Side-chain substitutions in a nanobody against a DUF4440 protein

The target is a DUF4440 domain-containing protein from Sphingobacteriaceae. Its site combines strands rich in hydrophobic and aromatic residues with a stretch of helix and neighboring loops.

Target sequence: MEREILKLEEQIVAAILSSDVAVLDHVLHDQLVFVNHLGMTLSKKQDLAPHITGDLKITGLVASDLQLRVFGDTCVVLVTKDIRGSYLNQPFDSKLKFTRIWKSFDGNWKVIAASSVPVG

Starting nanobody (VHH): EVQLVESGGGLVQPGRSLTLSCAASGFTIRGNAMGWYRQAPGKQRELVAAILEDTTYYADSVKGRFTISRDNAKNSIYLQMNSLRPEDTALYYCAIIGRVGGYIFLSDNPGYWGQGTQVTVSS

The two are predicted to dock like this:
Amino acid sequence: MEREILKLEEQIVAAILSSDVAVLDHVLHDQLVFVNHLGMTLSKKQDLAPHITGDLKITGLVASDLQLRVFGDTCVVLVTKDIRGSYLNQPFDSKLKFTRIWKSFDGNWKVIAASSVPVG
Amino acid sequence: EVQLVESGGGLVQPGRSLTLSCAASGFTIRGNAMGWYRQAPGKQRELVAAILEDTTYYADSVKGRFTISRDNAKNSIYLQMNSLRPEDTALYYCAIIGRVGGYIFLSDNPGYWGQGTQVTVSS
Repeated sequence: MEREILKLEEQIVAAILSSDVAVLDHVLHDQLVFVNHLGMTLSKKQDLAPHITGDLKITGLVASDLQLRVFGDTCVVLVTKDIRGSYLNQPFDSKLKFTRIWKSFDGNWKVIAASSVPVG
Repeated sequence: EVQLVESGGGLVQPGRSLTLSCAASGFTIRGNAMGWYRQAPGKQRELVAAILEDTTYYADSVKGRFTISRDNAKNSIYLQMNSLRPEDTALYYCAIIGRVGGYIFLSDNPGYWGQGTQVTVSS
């Protein structure tokens, strides 16, 4: 259901802002694959590590241009995020477009794949 | 305080090799994405190579000639540059490549970069 995925996407935003690793760990599938704009493939563990270490702190995160397509037990989300924060105590400001693939596992939606590219 | 100190640059003839080193302090390179960038006069800075754990990236212009490596015990990264060409002439910077989730970003903040080491390839 589209409403359920929208709620989960809001929960991800909140979890990233608070570095709530428990929430991120729950919504990300253990076999998650991220492909970044350099063609590097990153695992769930690599995705969570900067939140766990505290190296990454997000202070602002604004979503725009959200698009959602549901294909049965699979949902494709496109969203642009304007992100600001610090990494290793140095400030950054980035605008990224994400593709996220959600899959339902017995009624539990998990992110199974994602990619991001810089925009703007 | 985070610091990155590059070394190993110099003047070399085409076809020769150099190894660049970058010593990091104030943080542990383990678990962080690190990279080598270069900037030739009048050109934009470009990412040459990156490393995160065992995953690497190389720009097409250097693929097969350059090798990035990491020594966690020395808190250092290296760039082995073989078969150097005049177009490789640039100021080479070591950098922390920040990441948010599974994606990486480049920051213009000087705190993410070293001061650079010059590589000049000419006859």

All structures and binding changes here come from computational prediction rather than experiment. Numbering is sequential along each chain and follows no antibody scheme.

Initially, the binder's CDR1 meets target Y87 and L88, CDR2 meets target M40, L42 and Q46, and CDR3 spans the strands and helix. Each variant is built on the baseline, the best design so far, and compared with it.

The first variant combines R99S and F105V in CDR3, and predicted affinity decreases. In the baseline, binder R99 hydrogen bonds to the backbone of target Q46 and rests against P50, while binder F105 contacts target F92. The shorter replacements may fall short of these partners, but the variant has no reliable pose to confirm that.

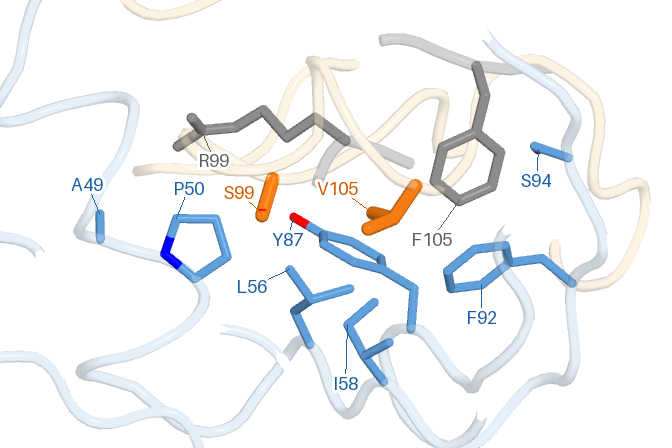
R99S and F105V laid onto the earlier pose, with old side chains gray, new ones orange and target residues, including P50, Y87 and F92, blue. Throughout, dashed lines are the polar contacts of just the one model drawn; the text counts only contacts that most of the models share.

Pairing G101V with S107T, also in CDR3, is computed to be unfavorable. Binder G101 only grazes target F34 and D47, as binder S107 does target P91 and F92. Both replacements branch close to the backbone and could constrain the loop, although the new arrangement is too uncertain to interpret.

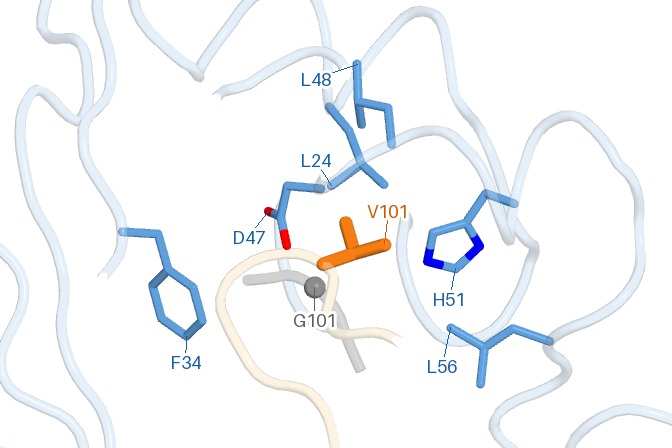
G101V with target F34, D47, L48 and H51.

R99A with G101F is predicted to be neutral, so the baseline stays. Alanine gives up arginine's contacts with target Q46 and P50, while phenylalanine reaches target I16 and D47. The binder shifts, and its T55 gains a hydrogen bond to target Q46. Gains and losses plausibly cancel.

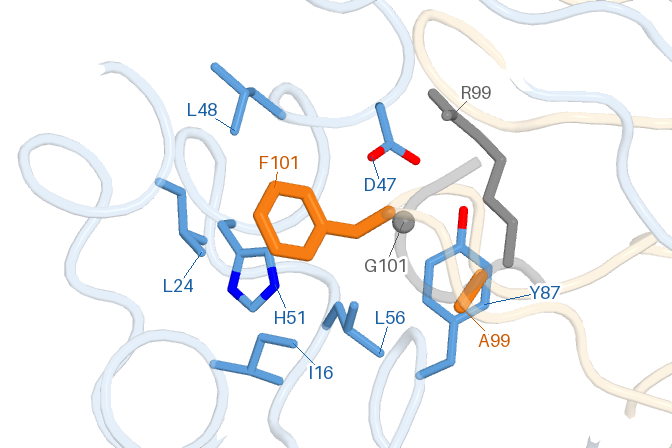
G101F and R99A with target I16, D47 and Y87.

With N32H in CDR1 and I97F in CDR3, computed binding goes up sharply. Histidine keeps asparagine's hydrogen bond to target Y87 and adds packing against D55, Y87 and L88, as a flat, polar ring can. Binder position 97 goes from no consistent contact to brushing target Y87.

Elsewhere, binder G102 and N109 gain hydrogen bonds to target N36 and Q90, respectively, and binder Y103 reaches target P118, while binder I96 stops packing against target Y87. The contacts suggest a role for histidine, but neither substitution is tested alone. Both enter the baseline.

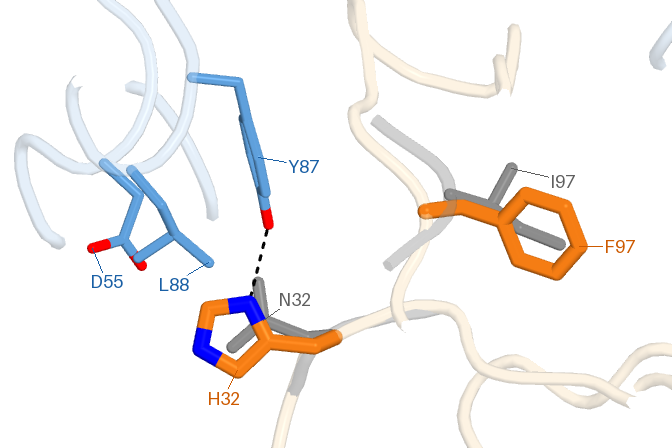
N32H and I97F with target D55, Y87 and L88.

G31M in CDR1 plus I51W in CDR2 is predicted to be strongly deleterious. Binder G31 has no persistent target contact, and binder I51 only skims target M40. The variant cannot be placed confidently, and the old contacts do not explain the loss. The extra bulk might disturb the binder's own loops.

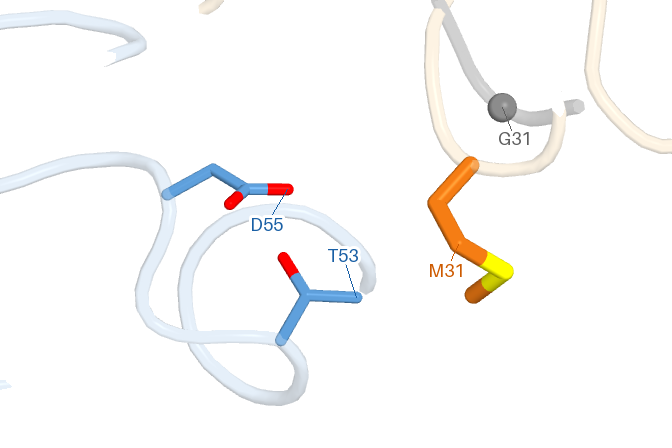
G31M with target T53 and D55.

R99L and N109G in CDR3 leave predicted affinity about the same, and the pair is not kept. Leucine loses the hydrogen bond to the target Q46 backbone, retains contact with P50 and Y87, and adds L42. Glycine loses the bond to target Q90. New hydrogen bonds from binder H32 to target D55 and from binder G101 to target S116 may help compensate.

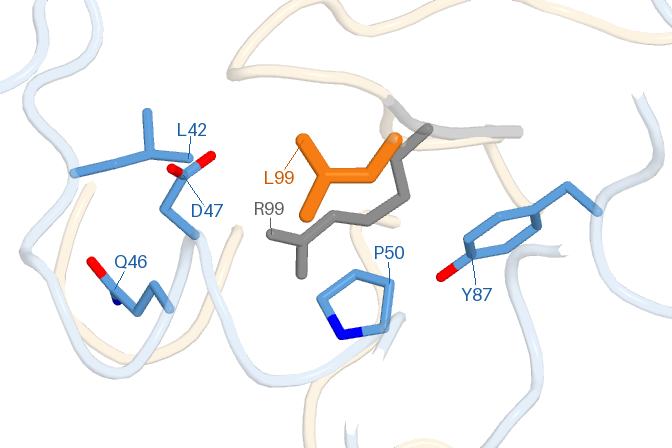
R99L with target L42, Q46, P50 and Y87.

The variant carrying G98L and R99T is inferior by the score. Leucine packs against target Y87 and F92 where glycine made little contact, but threonine loses the bond to target Q46 and only brushes P50. Binder I104 also comes off target L38. The added packing apparently fails to cover these losses.

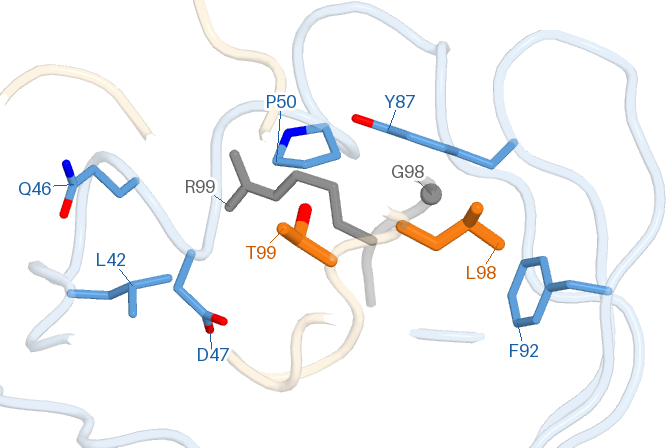
R99T and G98L with target Q46, P50, Y87 and F92.

For F97Y with G98A, computed binding is essentially unchanged, and neither is carried forward. Either ring at binder position 97 makes only glancing contact with target Y87. Alanine adds packing against target Y87 and F92, and further contacts appear elsewhere, so a better-looking contact pattern need not improve the prediction.

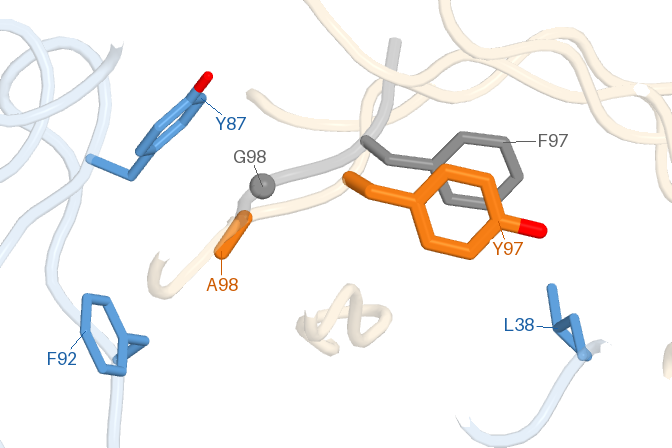
G98A and F97Y with target L38, Y87 and F92.

Y103A, S107V and D108K together in CDR3 are computed to be favorable. Tyrosine lay against target H37, L96 and P118, whereas alanine meets target F34 and F98, suggesting that a methyl group can settle closely against these aromatic strand residues. Binder V107 gains slight contact with target P91, and position 108 has no steady partner before or after. Binder L52 and V100 pick up target M40 and I83, respectively. The credit cannot be divided, and all three join the baseline.

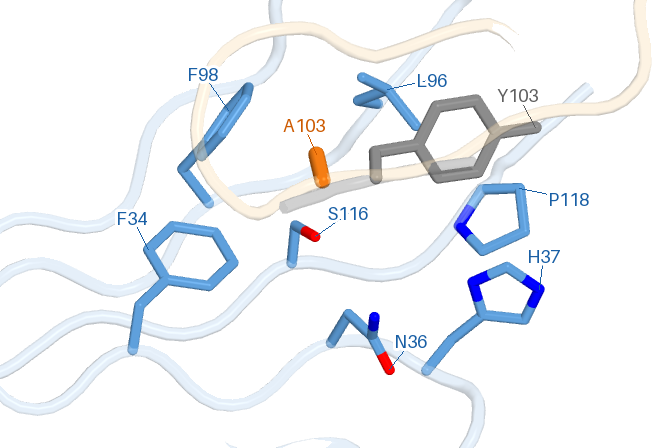
Y103A with target F34, H37, L96, F98 and P118.

Y57H in CDR2 with R99G makes predicted affinity decrease steeply. Histidine keeps tyrosine's packing against target L38 and adds a hydrogen bond to its backbone. Glycine, however, loses arginine's hold on target Q46 and P50, and binder L52 and V100 leave target M40 and F92. A more flexible CDR3 is one possible cause.

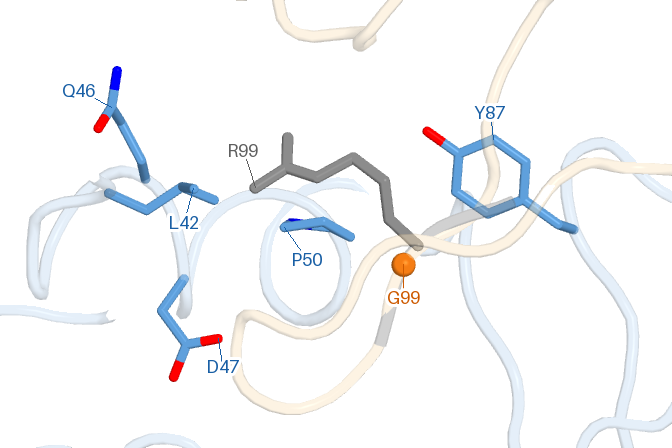
R99G with target Q46, P50 and Y87.

Combining I104F and N109G in CDR3 is predicted to be beneficial. Binder position 104 moves from target H37 and L38 to L38 and M40, hydrophobic side chains well suited to a broad ring. Glycine gives up the hydrogen bond to target Q90, while the binder G101 backbone gains one to target S116. Packing also redistributes, with binder Y57 replacing binder L52 on target M40 and binder F27 leaving target L88. Both substitutions are carried forward, though their separate effects are unknown.

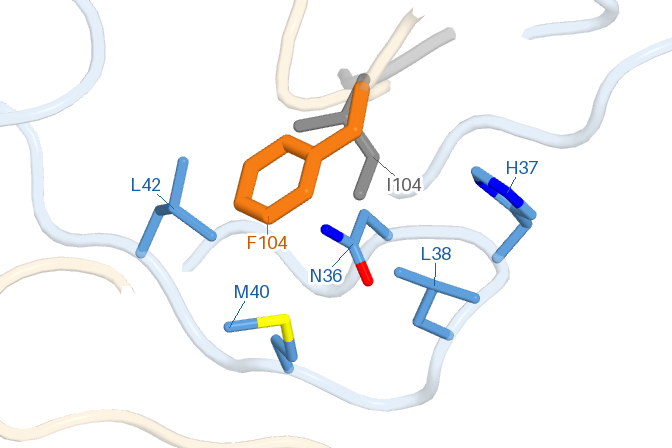
I104F with target H37, L38 and M40.

When T55L in CDR2 accompanies G101Y and F105M, computed binding goes down markedly. In the baseline, binder T55 contacts target M40, binder G101 bonds to target S116, and binder F105 lies against target Y87 and F92. No dependable pose emerges, so crowding by tyrosine and lost aromatic packing remain conjectures.

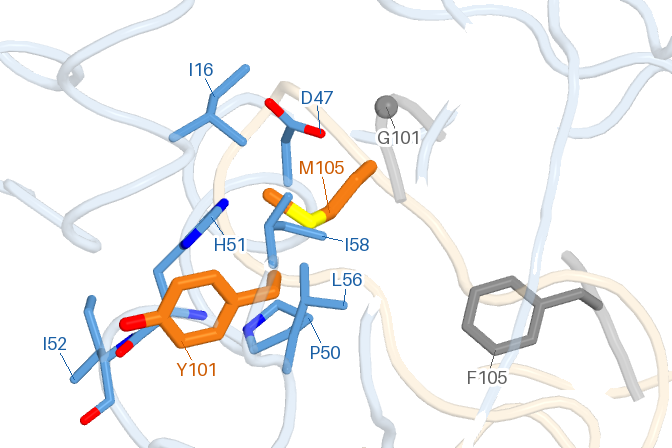
G101Y and F105M laid onto the earlier pose, with target I16, D47, H51 and L56.

E53N in CDR2 together with R99K is far inferior by the score. Both original residues hydrogen bond to target Q46, and neither replacement does, although lysine packs against target L42 and P50. The binder's backbone bonds to target S116 and N36 also disappear, while one to D47 forms. Keeping a positive charge at binder position 99 is apparently not enough to preserve this network.

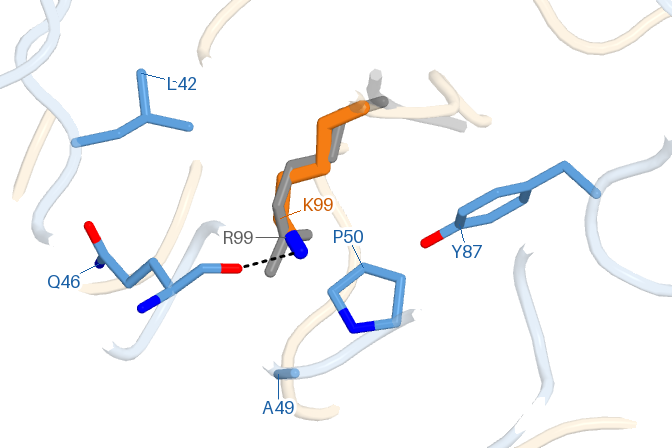
R99K with target L42, Q46 and P50.

Next come G102P and Y112N in CDR3, which are computed to be unfavorable. Proline retains the backbone bond to target N36 and adds packing against F34, N36, S115 and S116. Asparagine loses tyrosine's contacts with target L88 and Q90, and binder G101 switches its bond from target S116 to D47. Either the missing ring or the stiffer loop could be responsible.

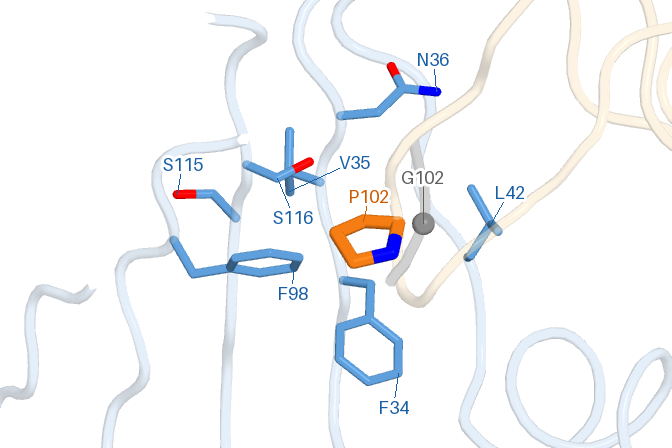
G102P with target F34, N36, S115 and S116.

The CDR3 combination I96N, G102R and F105I is predicted to be highly deleterious. It alters a light contact with target L88, the glycine bonded to target N36, and the ring against target Y87 and F92. Arginine may be hard to accommodate where the backbone approaches the target so closely, but there is no trustworthy pose to check.

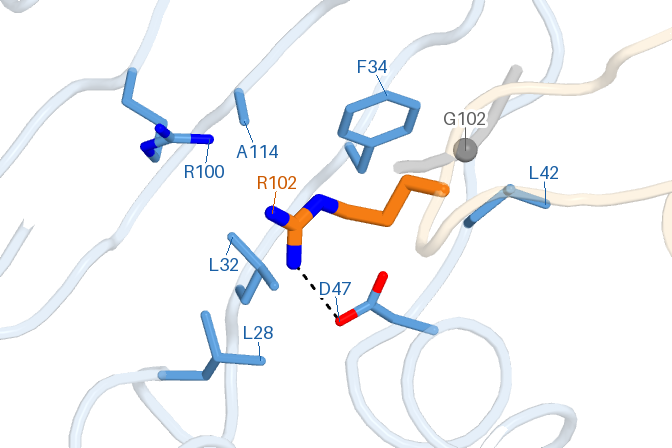
G102R with target F34, L42, D47 and R100.

With R99L and F104L, predicted affinity decreases. Binder L99 contacts target L42 and P50 but lacks the bond to Q46, while binder L104 keeps target M40 and loses L38. Since R99L was part of a neutral pair earlier, the smaller side chain at 104 is a reasonable suspect, though the backgrounds differ.

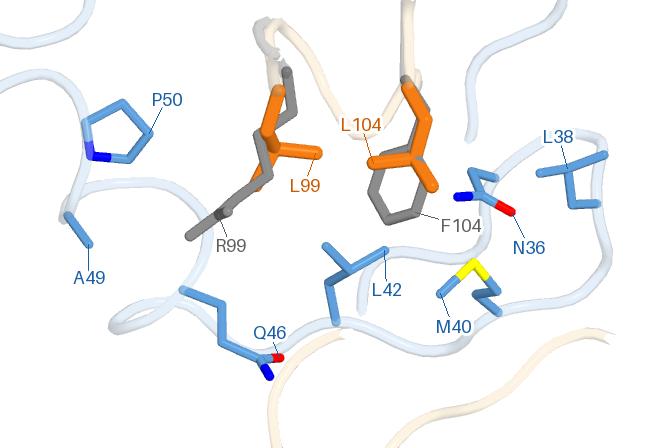
R99L and F104L with target L38, M40, L42, Q46 and P50.

Y57H paired with G101R is computed to be very unfavorable. The pose shifts, and arginine lies against target V21, L48 and P50, bonding to the L48 backbone where glycine had bonded to target S116. Histidine keeps target M40 and bonds to the backbone of L38 and G39. Meanwhile, binder E53 loses target Q46 and binder R99 stops packing against target P50, so the new contacts seem a poor trade.

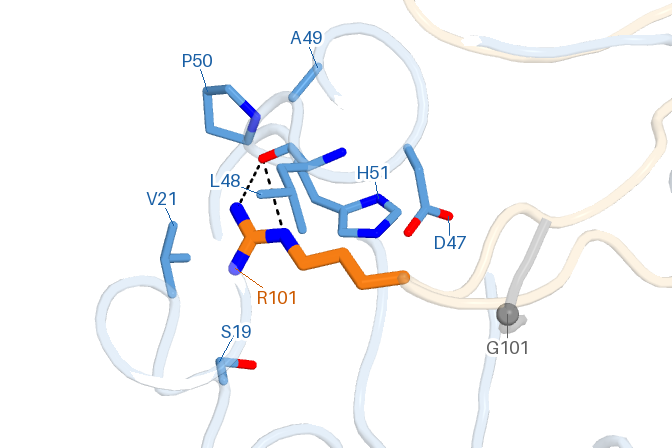
G101R, with the old binder laid onto the new pose, beside target V21, L48 and P50.

The best design overall carries N32H, I97F, Y103A, I104F, S107V, D108K and N109G. It is far superior to the start by the score, and its interface is modelled with confidence.

Its sequence: EVQLVESGGGLVQPGRSLTLSCAASGFTIRGHAMGWYRQAPGKQRELVAAILEDTTYYADSVKGRFTISRDNAKNSIYLQMNSLRPEDTALYYCAIFGRVGGAFFLVKGPGYWGQGTQVTVSS

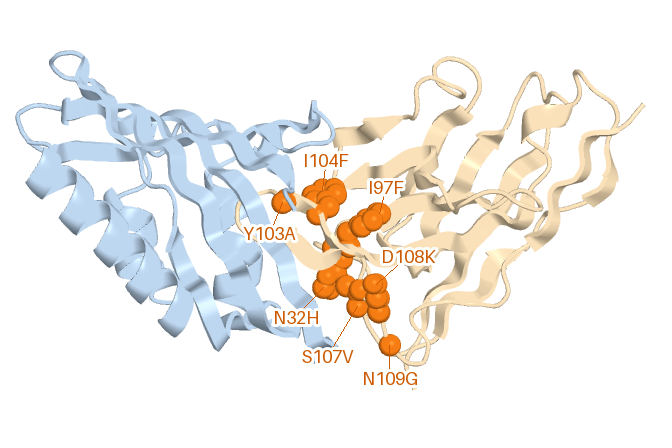
The whole final complex, with the target pale blue, the binder pale orange and side chains that differ from the start as orange spheres.

For this target, the predictions favor rings against two patches. Around target Y87, L88, Q90 and F92, these are binder H32, which both packs and hydrogen bonds, F105 and Y112, supported by V107. On target L38 and M40, they are binder Y57 and F104. Between the patches, the favored CDR3 is compact: V100 packs against target L56, I83 and F92, the glycines at binder positions 101 and 102 offer backbone hydrogen bonds to target S116 and N36, and a small binder A103 rests on target L96.

At the helix, the predictions favor long polar side chains, binder E53 and R99, that hydrogen bond to target Q46, although alanine or leucine at 99 is tolerated in some combinations. They argue against losing both bonds to Q46, removing the large rings at binder positions 57, 104, 105 and 112, or enlarging binder G101 and G102, which at best breaks even. Because every substitution comes with others, these preferences are best supported as a set.